Reading a nanobody interface on a DUF2750 protein

The nanobody described here covers several strands, their adjoining loops and one helical face of a DUF2750 domain-containing protein from Pseudoalteromonas. This surface mixes leucines and isoleucines with serines and acidic side chains. All structures and binding effects below are computed predictions, not laboratory measurements.

Target: MSEHLERINDFVNQLKHSQQAFVLSSESGLLIAQSEFNDERDALLIWSSSEMAQQQCKGEWQHFNVIEINFDDVVDLLPHLREDELLIGLDLSDEQIAIELEADSLLEALSND

Starting nanobody: DVQLVESGGGLVQAGGSLRLSCAASGFTLSDYNVYWGRQAPGKGREWVSGIYRIGNFIAYASSVKGRFTISRDNAKNTLYLQMNNLKPEDTALYYCARSNLYVSFGEGDAYWGQGTQVTVSS

Here is the predicted structure of the unmutated complex.
Amino acid sequence: MSEHLERINDFVNQLKHSQQAFVLSSESGLLIAQSEFNDERDALLIWSSSEMAQQQCKGEWQHFNVIEINFDDVVDLLPHLREDELLIGLDLSDEQIAIELEADSLLEALSND
Amino acid sequence: DVQLVESGGGLVQAGGSLRLSCAASGFTLSDYNVYWGRQAPGKGREWVSGIYRIGNFIAYASSVKGRFTISRDNAKNTLYLQMNNLKPEDTALYYCARSNLYVSFGEGDAYWGQGTQVTVSS
Repeated sequence: MSEHLERINDFVNQLKHSQQAFVLSSESGLLIAQSEFNDERDALLIWSSSEMAQQQCKGEWQHFNVIEINFDDVVDLLPHLREDELLIGLDLSDEQIAIELEADSLLEALSND
Repeated sequence: DVQLVESGGGLVQAGGSLRLSCAASGFTLSDYNVYWGRQAPGKGREWVSGIYRIGNFIAYASSVKGRFTISRDNAKNTLYLQMNNLKPEDTALYYCARSNLYVSFGEGDAYWGQGTQVTVSS
């Protein structure tokens, strides 16, 4: 049981409560980043708060925009990440690396009633 | 050649509506992420709304959510922006753009049109 699972649960609970999540996008597409744990995988970055996402719009990412999406949008997005062999990375900050997991794992967690 | 041609801009009173069109040629809209952006005088470009290739996923900037509706007609290869309850702060040059699905660093290759002016009087 771990800090890893606790952070996933916190993200899931916050998304279910707020019905909002946030991604970064530019005119060049949705932001992905190389996995911290597998050099051959990339992860779509997603945030539970607008403020956390905005803090990352600096340096190489300064031209990205915070895009609010709702719960249903997240659910619809996840199968496409699986098809594109993308991980999903949660709540990247200056203090903590993103929590990476398979798209199907997050989808399962969000689908629990 | 890849081209995006915007139309439908004009002068409108606050509270009014406009529908913008973006005719695409040289590529199929449904193969790309497609966006509306805008640029007000003296400001940088602002992303307004997009349709992402995956799953008909649609997103809006918070400043326009509930007032603007993006849509796409694949048969006409045309992107639309229905703008309702317009405000003076919506005054800008509106342009459409396309991009790849994802980007990891920097600015990728995006194609955009020259834009259509929307002016909202108070």

Residues are numbered sequentially along each chain, without an antibody scheme. Each variant is built on and compared with the template, the best design so far, initially the starting nanobody. Substitutions are always in the binder.

Problem: Phe57 in CDR2 rests against target Ile69 and Asp73, and Ala110 in CDR3 against target Glu27. What do Phe57Lys and Ala110His do together?

Solution: They are expected to reduce affinity greatly, and the variant cannot be placed reliably. A charge beside hydrophobic Ile69 may be costly, though either substitution could be responsible.

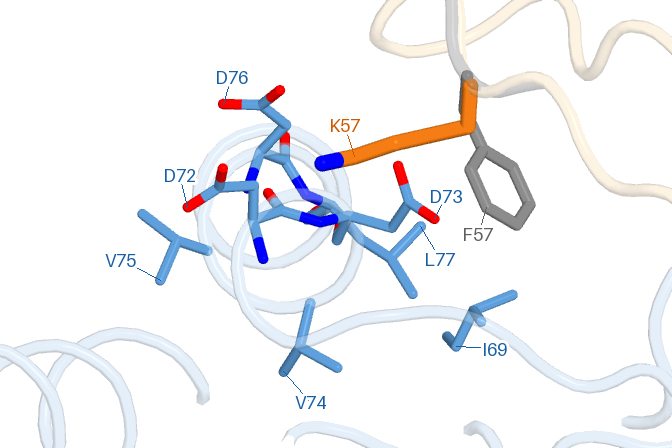
Phe57Lys near target Ile69 and Asp73, with the old side chain gray, the new one orange and target residues blue. Dashes in these pictures mark polar contacts in a single prediction; the description keeps to bonds found in a majority of the models.

Problem: In CDR3, Ser99 hydrogen-bonds to the backbone of target Glu27 and Gly29. Val103 touches target Ser28, Gly29 and Phe64, and pairs its backbone with Leu30 and Ile32. How does Ser99His with Val103Ser fare?

Solution: This is expected to be a much weaker binder, with no dependable bound structure. Histidine may crowd the target loop, while serine offers less nonpolar surface.

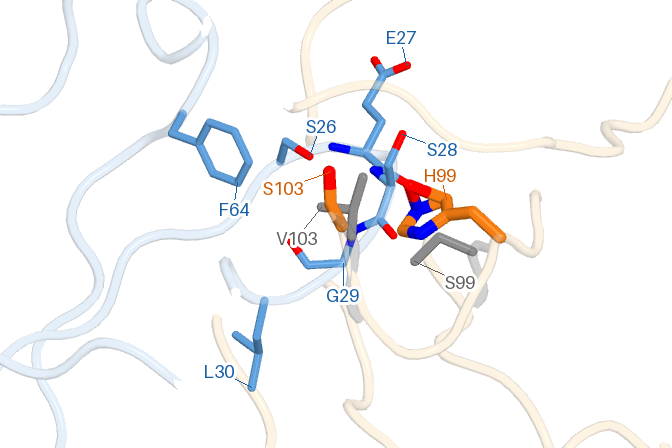
Ser99His and Val103Ser beside target Glu27, Ser28, Gly29 and Phe64.

Problem: Tyr102 in CDR3 lies against target Ile32 and Leu86 and hydrogen-bonds to Asp84. What follows from Tyr102Asp?

Solution: It is expected to reduce affinity sharply. The new contacts are uncertain, but losing the ring and putting a negative charge near Asp84 probably both hurt.

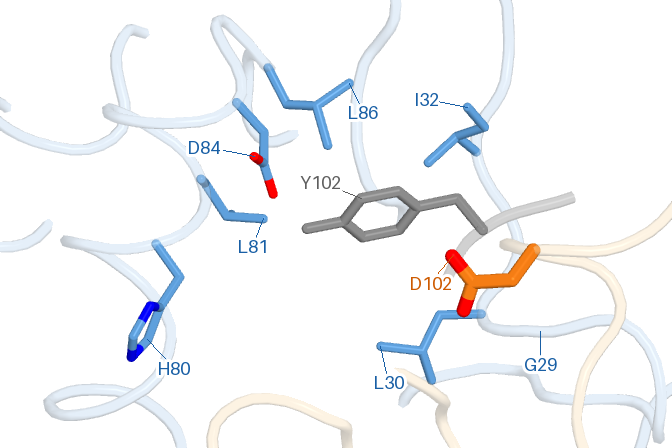
Tyr102Asp among target Ile32, Asp84 and Leu86.

Problem: What does Val103Asn do, replacing the valine that sits against target Gly29 and Phe64?

Solution: A weaker binder is expected, its position unresolved. A polar amide presumably suits the neighbouring phenyl ring less well than valine's methyl groups.

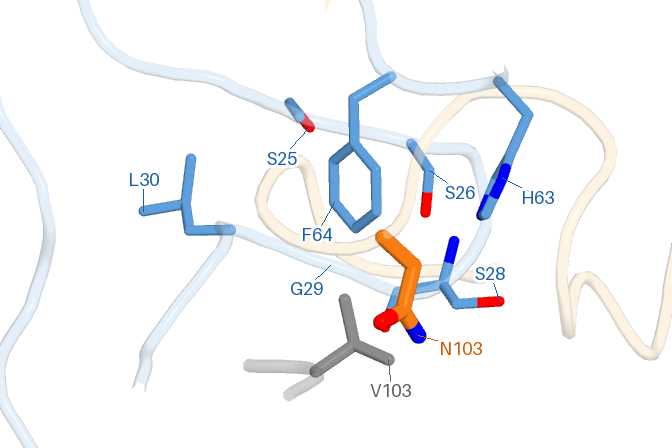
Val103Asn near target Ser28, Gly29 and Phe64.

Problem: In CDR2, Gly55 grazes target His80, while Phe57 meets target Ile69 and Asp73. What about Gly55Tyr with Phe57Arg?

Solution: The pair is expected to reduce affinity greatly, and no clear binding arrangement emerges. Any attraction between arginine and Asp73 seems insufficient to offset lost hydrophobic contact or added bulk at binder position 55.

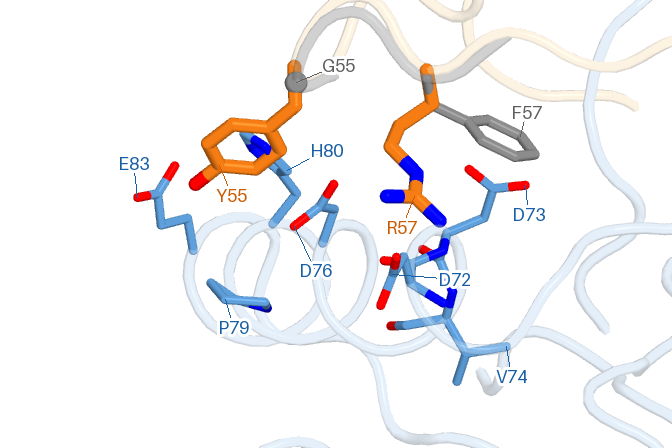
Gly55Tyr and Phe57Arg beside target Asp73, Asp76 and His80.

Problem: In CDR3, Ser104 contacts target Ile32 and Gly106 brushes target His63. How do Ser104Gly and Gly106Asp affect binding?

Solution: The variant is expected to be a weaker binder, with uncertain contacts. Adding one glycine and removing another may alter the loop's preferred shape.

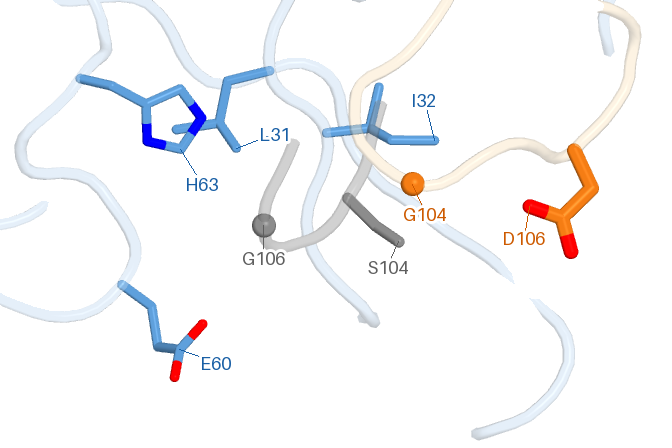
Ser104Gly and Gly106Asp near target Ile32, Glu60 and His63.

Problem: Asn100 in CDR3 only skims target Ser28 and Gly29, which Val103 contacts more fully. What comes of Asn100Ser plus Val103Leu?

Solution: Together they are expected to reduce affinity. Leucine may fit valine's space poorly, but there is no reliable complex to check, and the serine could contribute.

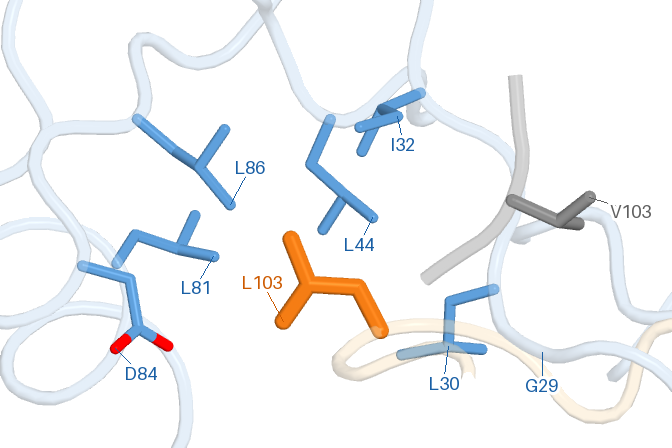
Val103Leu with target Gly29, Leu30 and Ile32.

Problem: Val103Ile adds a single carbon where the binder meets target Ser28, Gly29 and Phe64. Does it matter?

Solution: Yes, it is expected to reduce affinity, leaving the binding geometry unsettled. Since isoleucine keeps valine's branching and hydrophobicity, limited space is the likely cause.

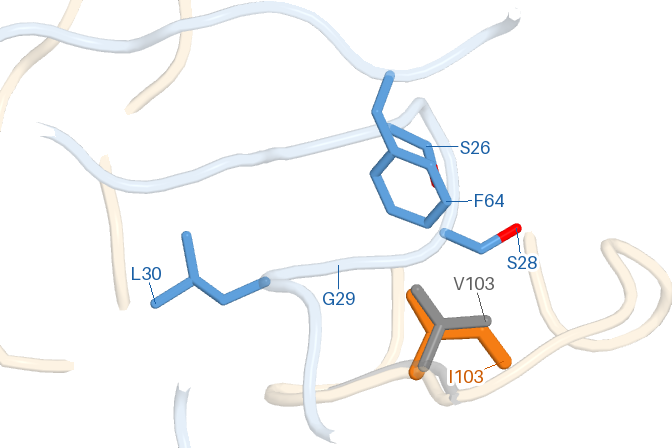
Val103Ile beside target Ser28, Gly29 and Phe64.

Problem: Tyr52 in CDR2 hydrogen-bonds to target Ser25 and leans on Leu30. What is the effect of Tyr52Leu?

Solution: A much weaker binder is expected, without a trustworthy placement. Leucine has neither the hydroxyl nor the flat ring, so both interactions probably suffer.

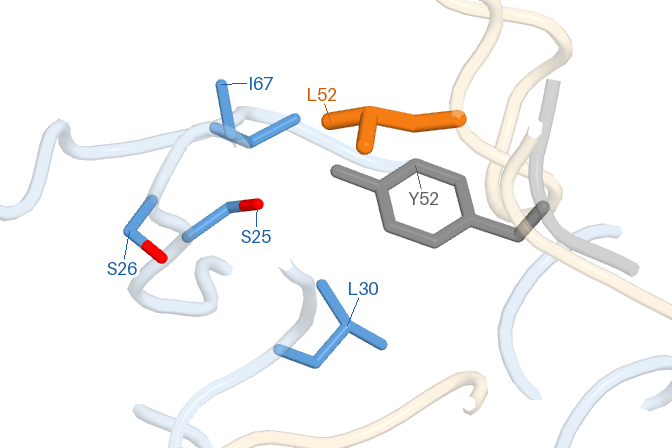
Tyr52Leu near target Ser25 and Leu30.

Problem: Tyr102 reaches target Ile32, Asp84 and Leu86, while Val103 meets target Phe64. How does Tyr102Val combine with Val103Ile?

Solution: The combination is expected to reduce affinity greatly, and its contacts cannot be assigned. The predicted loss exceeds that of Val103Ile alone, suggesting that valine is too small to stand in for tyrosine.

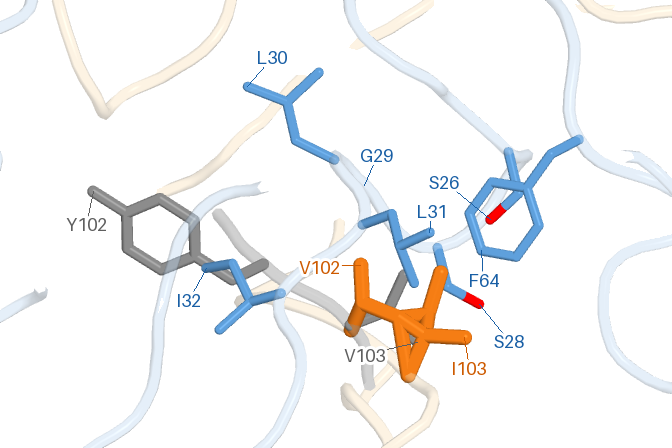
Tyr102Val and Val103Ile with target Leu30, Ile32 and Phe64.

Problem: Ser99 nestles against target Ser28, bonding to the backbone on either side. What happens with Ser99Phe?

Solution: The variant is expected to be a far weaker binder, with no settled orientation. Phenylalanine's side chain cannot make those hydrogen bonds and is probably too bulky here.

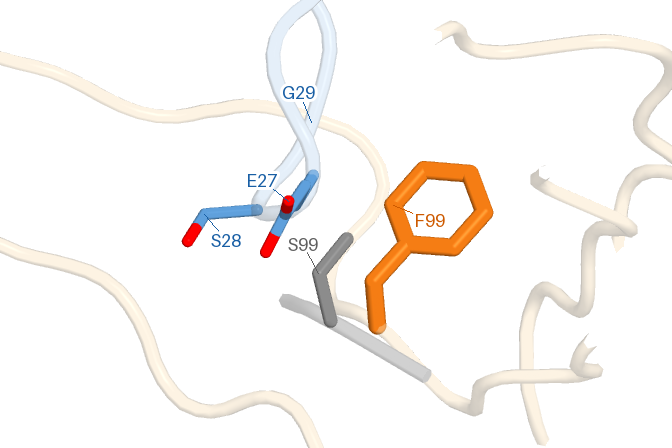
Ser99Phe beside target Glu27, Ser28 and Gly29.

Problem: Phe105 in CDR3 makes only glancing contact with target Glu60 and Trp61. What does Phe105Pro change?

Solution: It is expected to enhance affinity greatly, and this variant becomes the template. Pro105 settles against target Leu31, Glu60 and Trp61. Elsewhere, binder Phe57 gains contact with target Leu30, while Ser99 loses its bond to target Glu27. Proline's restricted backbone may hold CDR3 in a shape that fits, with its compact ring suiting the nearby tryptophan.

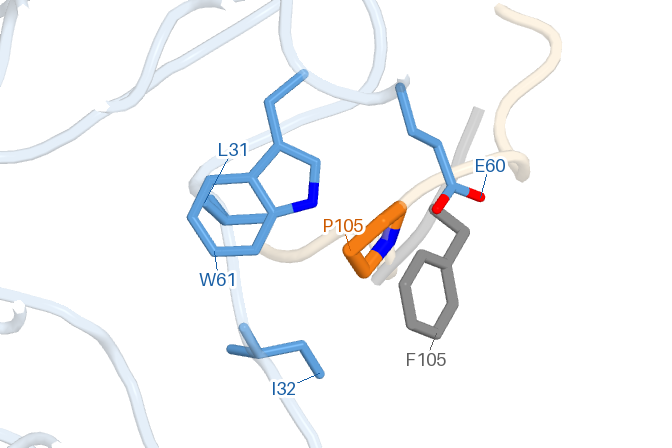
Phe105Pro near target Leu31, Glu60 and Trp61.

Problem: Phe57 now touches target Leu30, Ile67, Ile69 and Asp73. How does Phe57His compare?

Solution: The variant is expected to be a much weaker binder. Its contacts are undetermined, but a polar ring probably matches this largely hydrophobic patch poorly.

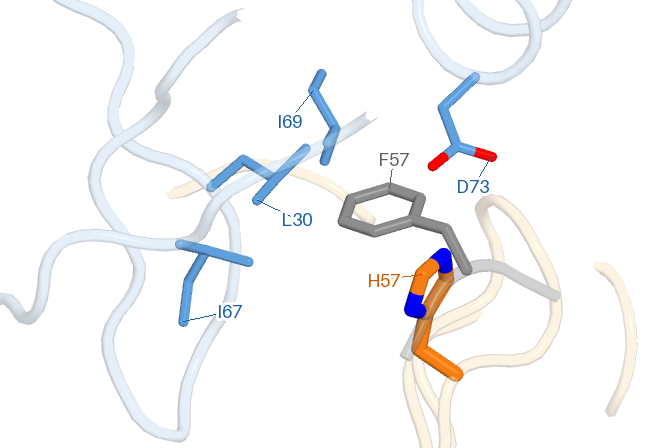
Phe57His among target Leu30, Ile67, Ile69 and Asp73.

Problem: In this template, Tyr102 contacts target Ile32, Leu44, Leu81 and Leu86 and bonds to Asp84. What about Tyr102Leu?

Solution: It is expected to reduce affinity sharply, giving no reliable complex. Hydrophobicity alone appears insufficient, as leucine lacks both tyrosine's reach and its hydrogen-bond donor.

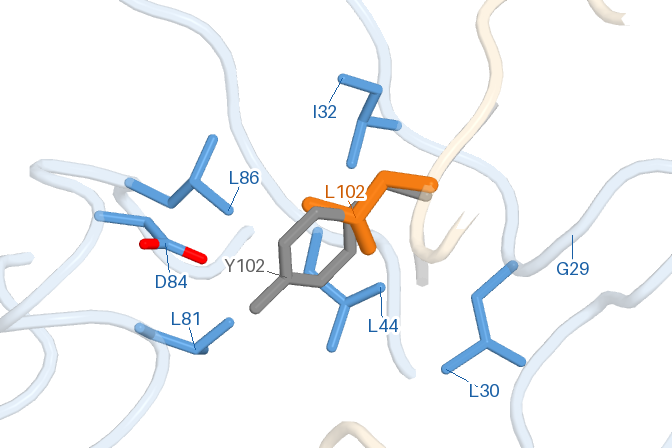
Tyr102Leu among target Ile32, Leu44, Leu81 and Asp84.

Problem: Tyr52Phe removes only the hydroxyl from the residue that bonds to target Ser25 and touches Leu30. What is the result?

Solution: It is expected to reduce affinity. Phe52 still meets Leu30 but loses Ser25. Binder Tyr35 also loses its hydrogen bonds to the target backbone, and Phe57 its contact with target Leu30, so the hydroxyl may help align neighbouring residues.

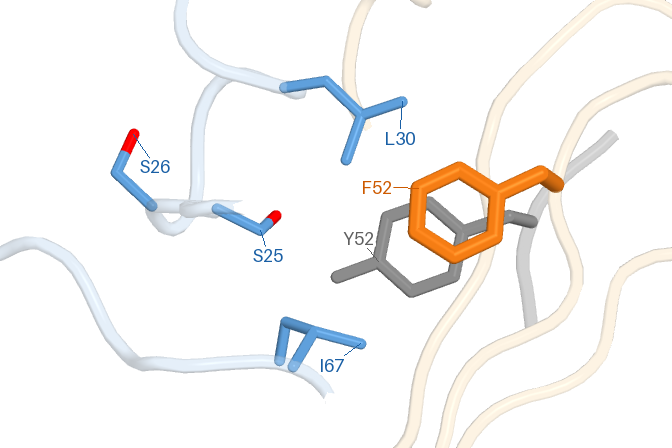
Tyr52Phe near target Ser25, Ser26 and Leu30.

Problem: Tyr35 in CDR1 touches target Glu27 and bonds to the backbone of Ser26 and Gly29, while Tyr102 occupies the pocket by target Asp84. What do Tyr35His and Tyr102His do?

Solution: A far weaker binder is expected, its placement unclear. The shorter histidines may fail to reach the tyrosines' partners, although their effects cannot be separated.

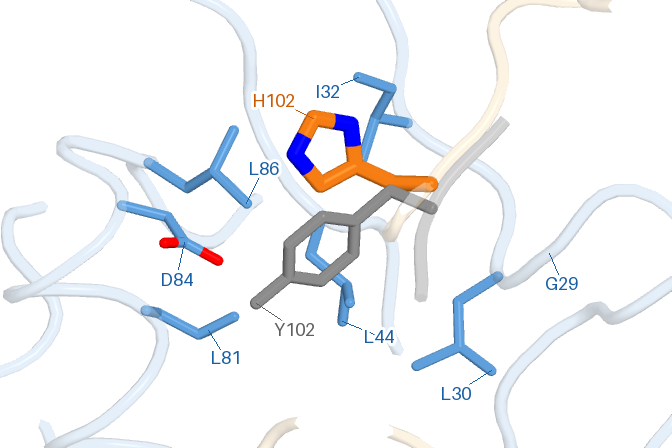
Tyr102His among target Ile32, Leu81, Asp84 and Leu86.

Problem: Arg53 in CDR2 has no consistent contact with the target. How does Arg53Gln fare?

Solution: It is expected to enhance affinity and joins Pro105 in the template. Gln53 has no lasting target contact either, so the contacts do not explain the gain.

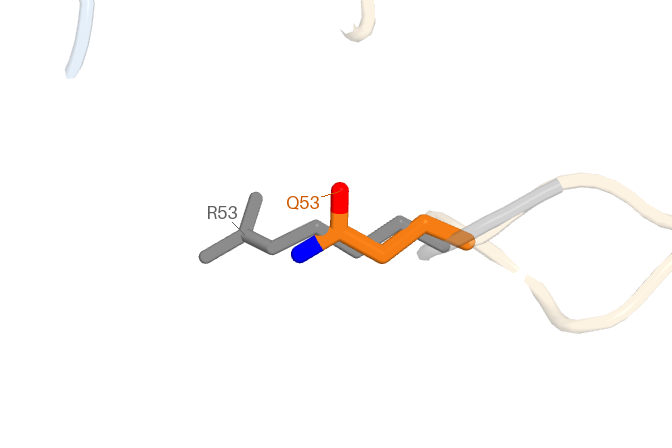
Arg53Gln, with no target residue near enough to draw.

Problem: Phe57 spans target Leu30, Ile67, Ile69 and Asp73, and Tyr102 sits in the hydrophobic pocket edged by target Asp84. What follows from Phe57Leu with Tyr102Trp?

Solution: This is expected to be a stronger binder, and both substitutions are kept. Trp102 preserves the Asp84 hydrogen bond and the pocket contacts while adding target Leu30, Leu77 and His80. Leu57 touches only Ile69. The larger indole plausibly fills the pocket better, but neither substitution is examined alone.

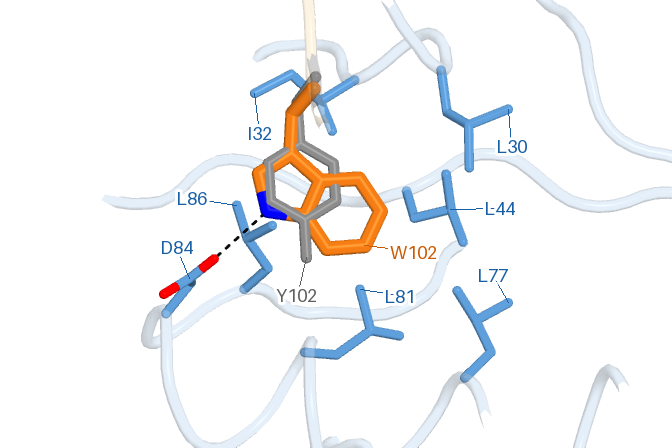
Tyr102Trp among target Leu30, Ile32, Leu77 and Asp84.

The best design overall carries Arg53Gln, Phe57Leu, Tyr102Trp and Phe105Pro, and is expected to be a much stronger binder than the start.

Final nanobody: DVQLVESGGGLVQAGGSLRLSCAASGFTLSDYNVYWGRQAPGKGREWVSGIYQIGNLIAYASSVKGRFTISRDNAKNTLYLQMNNLKPEDTALYYCARSNLWVSPGEGDAYWGQGTQVTVSS

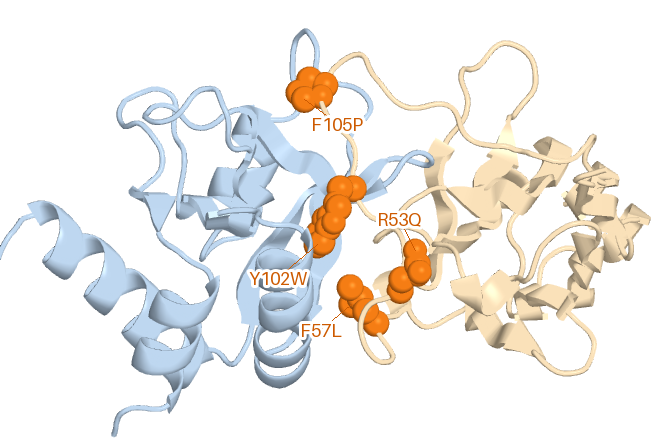
The whole final complex, with the target pale blue, the binder pale orange and side chains that differ from the start as orange spheres.

The predictions favor a CDR3 that pairs its backbone with target Leu30 and Ile32. On the binder, they favor a large aromatic hydrogen-bond donor at 102, valine at 103, proline at 105 and a small serine at 99. Around this core they prefer tyrosine at 52, glutamine over arginine at 53 and a hydrophobic residue at 57, with Tyr35 and framework Arg45 retained against target Glu27. They disfavor smaller or acidic side chains at 102, larger or polar ones at 103, bulk at 99, polar or charged groups at 57, and loss of the hydroxyl at 52.